The target is bacterial holo-[acyl-carrier-protein] synthase, the enzyme that attaches a phosphopantetheine arm to acyl carrier protein. The binder is a nanobody of 119 residues.

Target sequence: MVKGVGIDIVSVKRIEKILNTYGYRFIKRILSDSELKELEKKGNTAEFLAGRFAVKEAITKTLDKATPFNQIEIIYNENSKPMVRNFPDIFISISHEKDFAIAVAIRVKI

Starting nanobody: QVQLVESGGGLVQPGGSLRLSCAASGFIDDVYTMYWVRQAPGKGPEWLSHMRLPSGSTKYTDSVKGRFTISRDNAKNTLYLQMNSLKPDDTAVYYCVAQHMVDPELEYWGQGTQVTVSS

In silico complex, binder last:
């Protein structure tokens, strides 16, 4: 039933350091176009990006093919739960604790 | 400028082990993905494993998962590939590759090290 599991943890401070050096160029490497628009509404860029980095790394660990992070699109269903566009077989969760973001991705056989 | 030098290749019998090293220098920051790539005679390159330096996160292709381990010594700026349970199909030239995560056109290759698995 479960075909793959990915987990990742990302330091918010490390993301902040990268953002201080590279700014929007780094953001564009991680976020899809729809997520870039979502970010404009957020107040804490480093925390948001750490979460998206973590979940996309976790998703990548369940995929057979290398997929650029900015081509992995995180969307929300009608219940505001995060999902992966075009991958109905991948379920994700993202959590934050002060200095870290952690994420899990589970790929299942439908 | 980034320079990568692989070492540790050689001739080994099936079932044996080798540890490859990649000495790295010239990094401007730690925003790189490091890869091990191999190319067997007559075949295209196979991207075996990576490590994202900012997070330390690793991934392996199915053909080597459980047998090969990527690791890094931050103090020595050296990437390793521990290869166990070697098979004749593992015979190839092995390359260390560094690709910048913000500027992916900045991609650096070592010269390669030959691994031969044969009786």
């Amino acid at each position: 039933m479960v075909k793959g599991v990915g987990i990742d943890i990302v330091s918010v401070k490390r993301i902040e350091k990268i953002l201080n050096t590279y700014g929007y160029r780094f953001i564009k490497r991680i976020l899809s176009d729809s997520e870039l628009k979502e970010l404009e509404k957020k107040g804490n860029t480093a925390e948001f990006l750490a979460g998206r980095f973590a979940v996309k790394e976790a998703i990548t660990k369940t995929l057979d093919k290398a997929t650029p992070f900015n081509q992995i699109e995180i969307i929300y269903n009608e219940n505001s739960k995060p999902m992966v566009r075009n991958f109905p077989d991948i379920f994700i969760s993202i959590s934050h604790e002060k200095d870290f973001a952690i994420a899990v991705a589970i790929r299942v056989k439908i | 400028q980034v320079q990568l030098v692989e070492s540790g290749g050689g001739l080994v019998q099936p079932g044996g082990s080798l540890r490859l090293s990649c000495a790295a220098s010239g990094f401007i920051d730690d925003v790189y993905t490091m890869y091990w790539v191999r190319q067997a005679p007559g075949k295209g390159p196979e991207w075996l494993s990576h490590m994202r330096l900012p997070s330390g996160s690793t991934k392996y292709t199915d053909s080597v998962k459980g047998r090969f381990t990527i690791s890094r010594d931050n103090a020595k700026n050296t990437l390793y590939l521990q290869m166990n349970s070697l098979k004749p199909d593992d015979t190839a030239v092995y390359y260390c590759v560094a690709q910048h995560m913000v500027d992916p056109e900045l991609e650096y290759w070592g010269q390669g090290t030959q691994v031969t698995v044969s009786s």

The site on the target is mostly helical, with R14, I15, I18, Y22, R25, F26, R29, F53, E57, T60, K61 and F69 in helices, D8, I9 and V10 in a strand, and L63 in a loop. It thus mixes aromatic and aliphatic side chains with charges of both signs. Numbering runs sequentially along each chain and follows no antibody scheme.

All structures and binding outcomes here are computer predictions, not measurements. Each mutant is built on the best design so far and compared with it. At first that is the starting nanobody, which cannot be placed reliably on the target.

The mutation V102->E, in the nanobody's CDR3, is predicted to destabilize the complex. It replaces a small hydrophobic side chain with a charged one that is costly to bury. Neither version docks with any certainty, however, so no particular contact can be blamed.

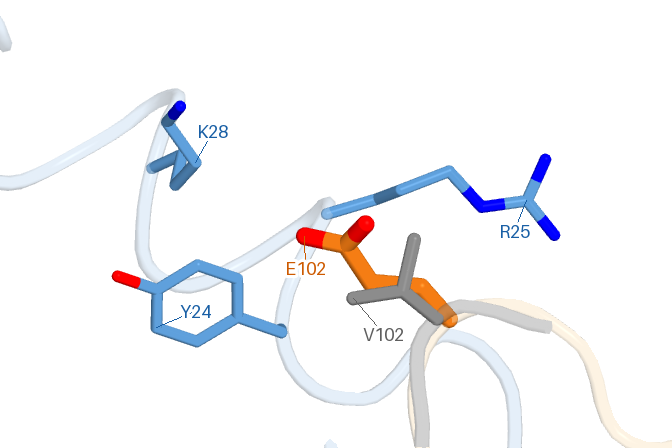
V102->E near target Y24, R25 and K28, with the old binder laid onto the new pose; in all close-ups the old side chain is gray, the new one orange and the target's residues blue. In every panel, a dashed line is a polar contact in that particular model; the text counts only contacts that most of the models share.

One position earlier in CDR3, M101->V is disfavored by the calculation. Valine is hydrophobic like methionine, but shorter and branched close to the backbone. The binding mode remains unsettled, leaving the cause open.

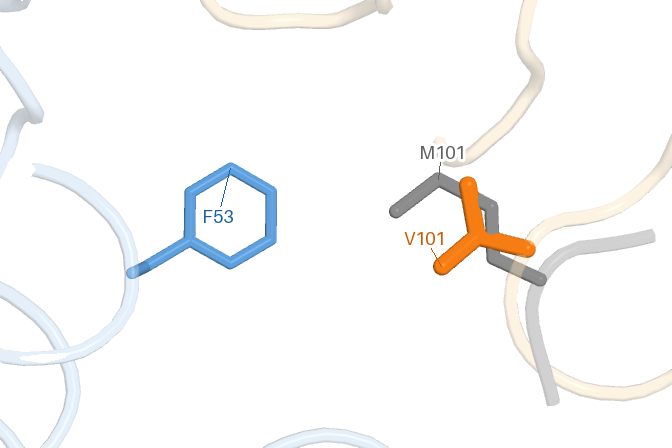
M101->V, shown with target F53.

P104->W, also in CDR3, is expected to hurt. Proline restricts the backbone, and tryptophan lifts that restriction while adding a bulky ring. Either change could matter, but there is no dependable model of the interface in which to check.

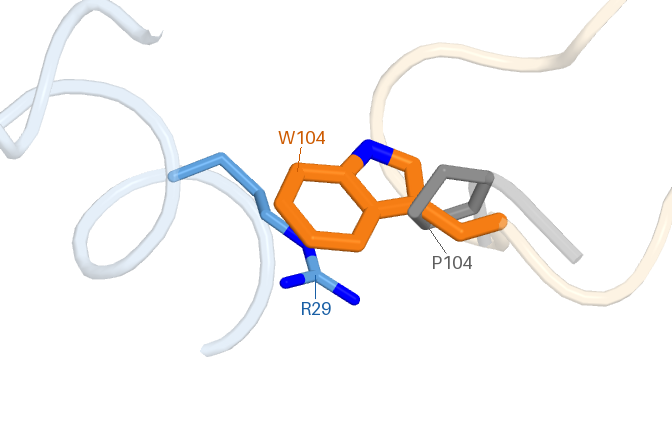
P104->W, shown with target R29.

For D103->G, the predicted effect is negative. CDR3 gives up a negative charge and gains flexibility, which generally makes a loop costlier to order on binding. The nanobody's position on the target is still uncertain.

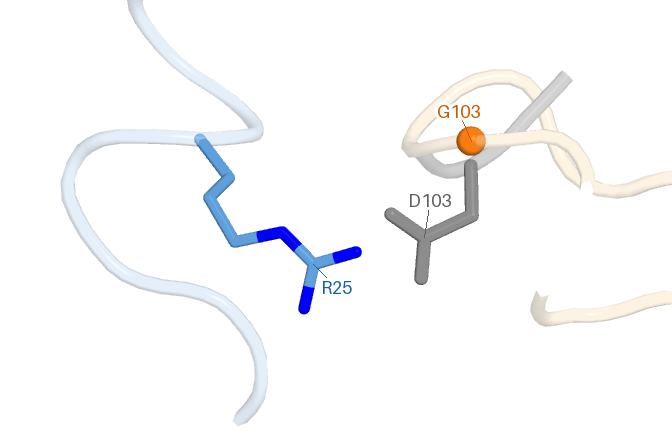
D103->G, shown with target R25.

The double mutant D29->I + S57->I, spanning CDR1 and CDR2, is predicted to diminish binding. Two side chains able to form hydrogen bonds become purely hydrophobic. No clear binding mode emerges, and the two effects cannot be separated.

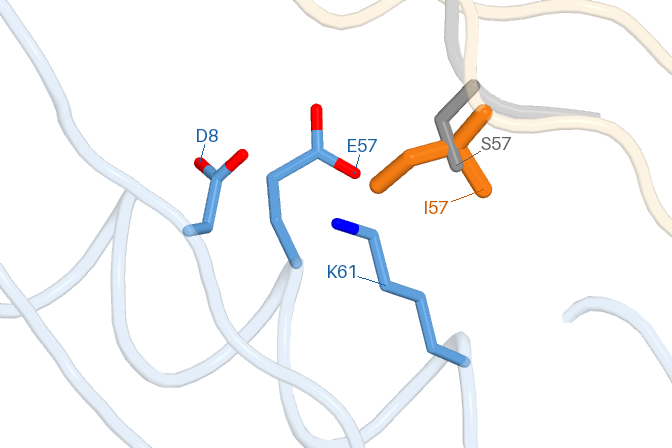
S57->I near target D8, E57 and K61, with the old binder laid onto the new pose.

D29->W + R52->Y, in the same two loops, is disfavored as well. Aromatic rings replace an acid and a base without settling the nanobody on the target. Either mutation, or both, could be responsible.

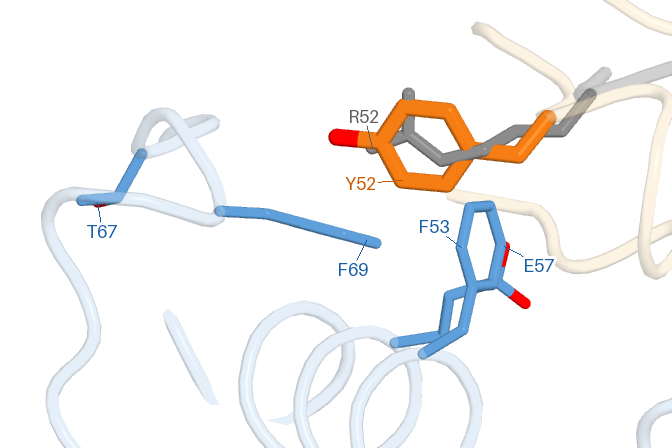
R52->Y, shown with target F53, E57, T67 and F69.

In CDR3, H100->D is predicted to destabilize the complex. A mostly neutral ring becomes a short, negatively charged side chain. The docking is too doubtful on either side of the change to say why this matters.

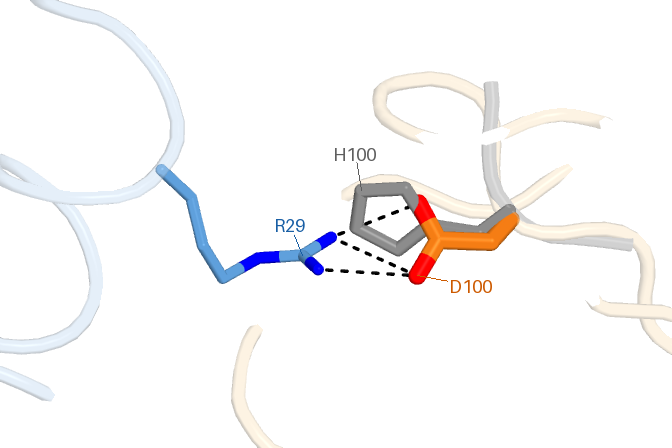
H100->D near target R29, with the old binder laid onto the new pose.

The calculation also disfavors S55->E. This puts a longer, charged side chain in place of a small hydroxyl-bearing one in CDR2, and again there are no trustworthy contacts to interpret.

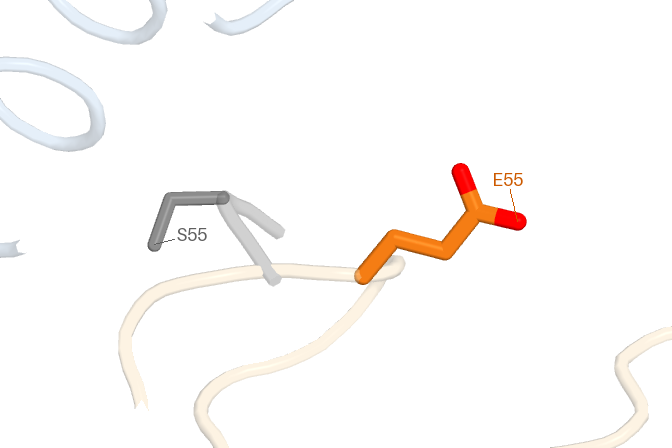
S55->E, with the old binder laid onto the new pose and no target residue close enough to draw.

Next door in CDR2, P54->W leaves predicted binding about the same. The much larger ring brings neither a clear advantage nor a defined binding mode. Like the preceding mutations, it is not kept.

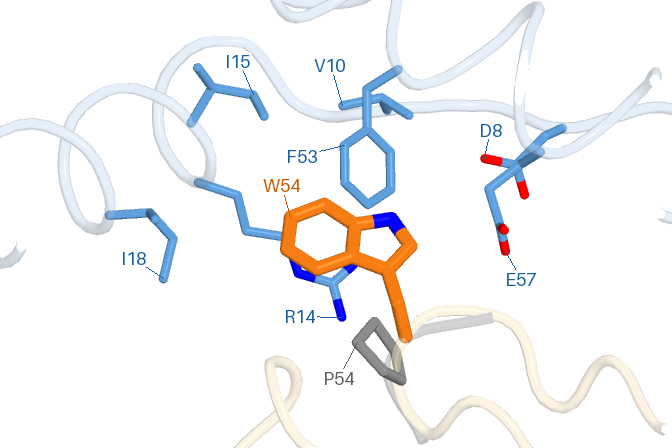
P54->W among target D8, V10, R14, I15, I18, F53 and E57, with the old binder laid onto the new pose.

M34->L + M101->I, in CDR1 and CDR3, is predicted to boost binding, and the nanobody now takes a defined position on the target. Yet L34 makes no consistent contact with the target, and I101 only grazes its R29. Exchanging flexible methionines for branched side chains may help shape the loops, although the failure of valine at 101 shows that branching there is not enough. Neither mutation can be credited alone, and both are carried forward in the new best design so far.

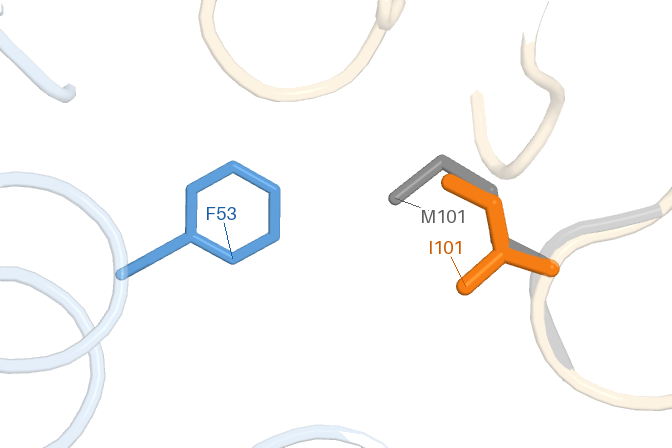
M101->I, shown with target F53.

On this new background, H100->D is predicted to diminish binding sharply. The CDR3 histidine both lies against the target's Y22 and forms a hydrogen bond with it, whereas the aspartate mutant has no reliable placement. Aspartate can accept hydrogen bonds, but it is shorter, charged and has no ring, so it is probably a poor partner for this tyrosine.

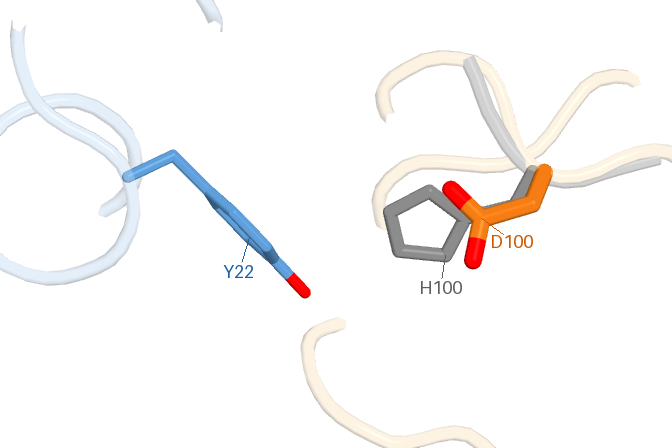
H100->D beside target Y22, with the mutant laid onto the earlier design's pose.

Y32->W, in CDR1, is favored by the calculation. Neither the tyrosine nor the tryptophan contacts the target steadily. What changes is in CDR2, where the nanobody's S55 leaves the target's F53 and gains a hydrogen bond to its D8. The larger ring may act indirectly, by adjusting how the loops sit, though the contacts do not establish this. W32 joins L34 and I101 in the best design so far.

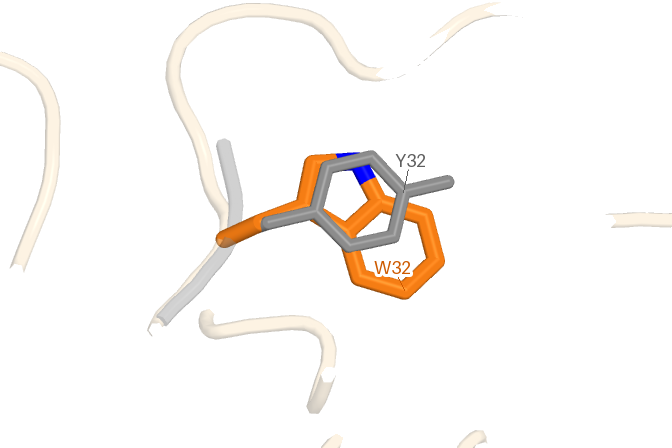
Y32->W, with no target residue close enough to draw.

For H100->F, the predicted effect is strongly negative. Phenylalanine keeps an aromatic ring at this CDR3 position but cannot reproduce histidine's hydrogen bond to the target's Y22, and the binding mode becomes uncertain. Taken with the aspartate result, this suggests that the position needs a ring and a polar group together.

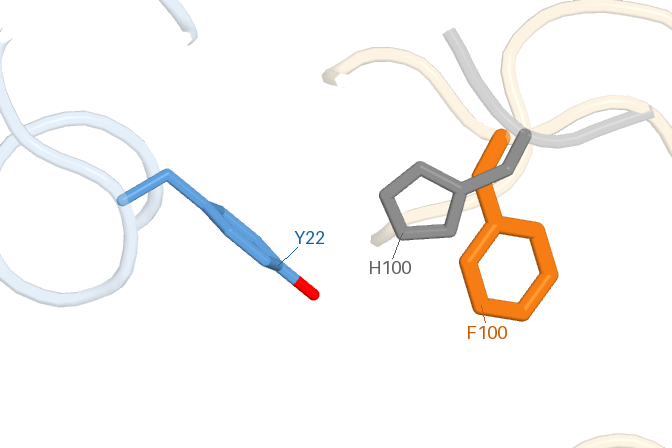
H100->F, shown with target Y22.

The CDR2 pair R52->K + T58->Q is expected to hurt badly. Before the change, the nanobody's R52 forms a salt bridge with the target's E57 and rests against F53, E57 and F69, while its T58 just brushes the target's K61. Afterward, the complex cannot be modelled with confidence. Lysine retains the charge but lacks arginine's flat guanidinium group, which suits both a carboxylate and aromatic neighbors. That makes position 52 the likelier cause, but the pair does not isolate it.

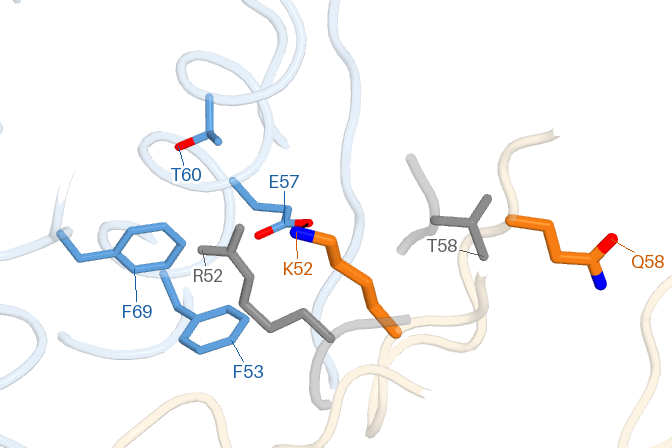
R52->K + T58->Q, shown with target F53, E57, T60 and F69.

S57->H, also in CDR2, is predicted to destabilize the complex severely. The nanobody's serine sits against the target's E57 and hydrogen-bonds to its K61, and with histidine the defined placement is lost. Histidine is polar too, so its size is a plausible problem. A preference for a small side chain would also fit the earlier double mutant containing isoleucine here.

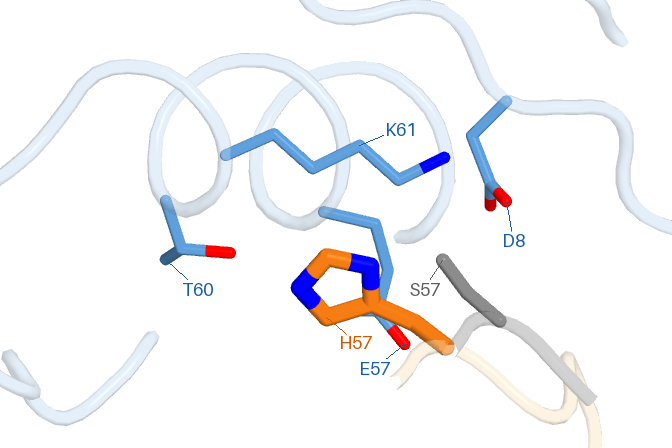
S57->H, shown with target D8, E57, T60 and K61.

The calculation strongly disfavors D103->M in CDR3. Aspartate forms a salt bridge with the target's R25, while methionine makes only nonpolar contact with R25 and Y22. Elsewhere, the nanobody's P54 gains a backbone hydrogen bond to the target's R14, and its D30 loses contact with I18. The new contacts apparently cannot make up for the lost charge pair, a reading consistent with the earlier glycine mutant, which also removes the acid.

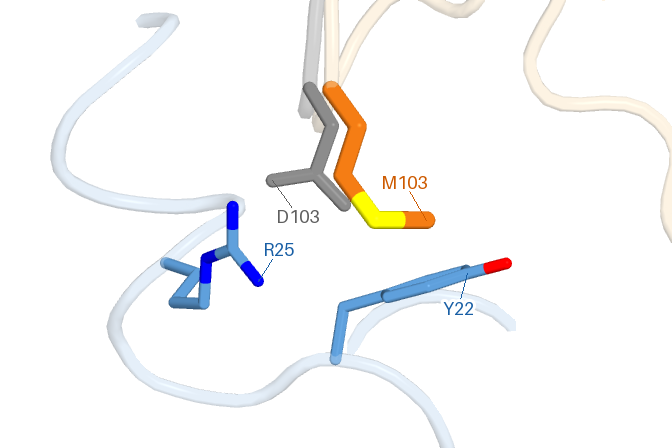
D103->M, shown with target Y22 and R25.

P54->I, in CDR2, is predicted to boost binding greatly. Proline lies against the target's R14, I18 and F53. Isoleucine keeps I18 and F53, reaches F26 and makes a backbone hydrogen bond to R14. The nanobody's D30 also comes to rest against R14, while its I101 loses a backbone hydrogen bond to the target's R29.

A branched aliphatic side chain probably fits this hydrophobic patch better than proline's compact ring. Size alone seems insufficient, since tryptophan made no clear difference, albeit in the starting design. I54 is carried forward into the best design so far.

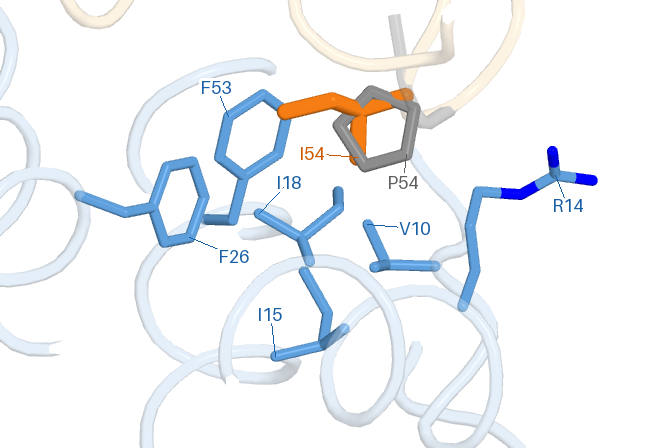
P54->I among target V10, R14, I15, I18, F26 and F53.

R52->Y, now on its own in CDR2, is predicted to diminish binding substantially. Tyrosine still touches the target's E57 and F69, but it loses arginine's salt bridge to E57 and its contact with F53. The nanobody's S55 also switches its hydrogen bond from the target's D8 to E57. Together with the lysine-containing mutant, this suggests that the position benefits from both the charge and the shape of arginine, and R52 stays.

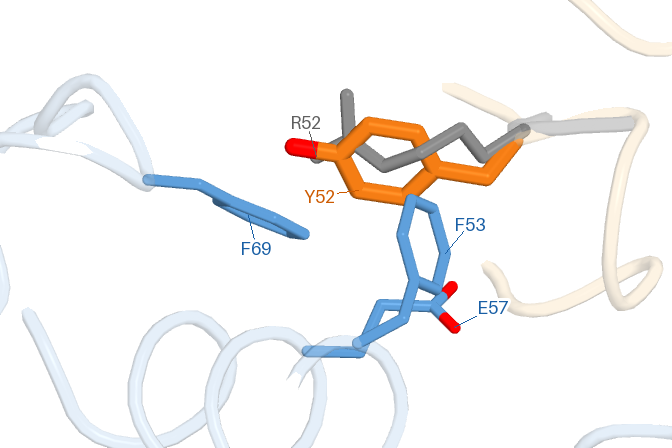
R52->Y, shown with target F53, E57 and F69.

The best design overall carries Y32->W + M34->L + P54->I + M101->I. It is predicted to bind far better than the starting nanobody, and its interface is modelled with confidence.

Final nanobody: QVQLVESGGGLVQPGGSLRLSCAASGFIDDVWTLYWVRQAPGKGPEWLSHMRLISGSTKYTDSVKGRFTISRDNAKNTLYLQMNSLKPDDTAVYYCVAQHIVDPELEYWGQGTQVTVSS

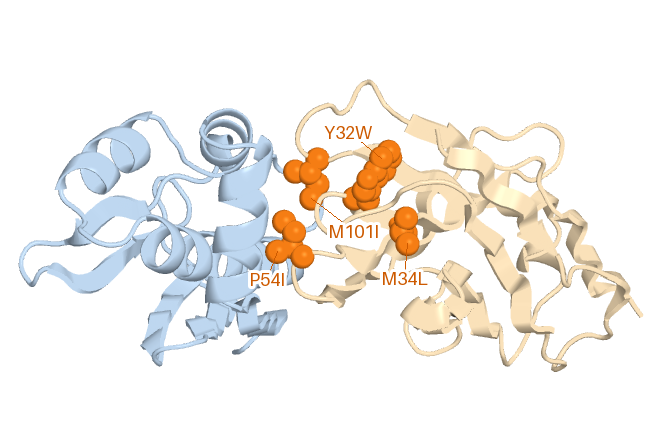
The whole final complex, with the target pale blue, the binder pale orange and the side chains that differ from the start as orange spheres.

For this target, the predictions favor hydrophobic side chains of moderate size over the central nonpolar patch. The nanobody's I54 covers the target's I18, F26 and F53, its V31 meets I18, Y22 and F26, and its V102 lies against Y22, R25 and F26, with a backbone hydrogen bond to R29. The nanobody's P104 rests on R29 too. W32, L34 and I101 are favored, the latter two only as a pair, despite having little direct contact with the target.

Around that patch, the predictions favor matched charges and polar groups: arginine at binder position 52 for the target's E57, aspartate at 103 for R25, histidine at 100 for Y22, and a small serine at 57 for K61. In the final model, the nanobody's D30 also forms a salt bridge with the target's R14, its D29 and S55 hydrogen-bond to Y22 and D8 respectively, and its K59 bonds to the backbone of T60 and L63. These further contacts are less well tested.

The calculations argue against trading the salt bridges at binder positions 52 and 103 for uncharged contacts, enlarging position 57, or replacing H100 with a side chain that offers only a ring or only polarity. On weaker evidence from the starting design, they also discourage an acid at 55 or 102 and a bulky ring at 104.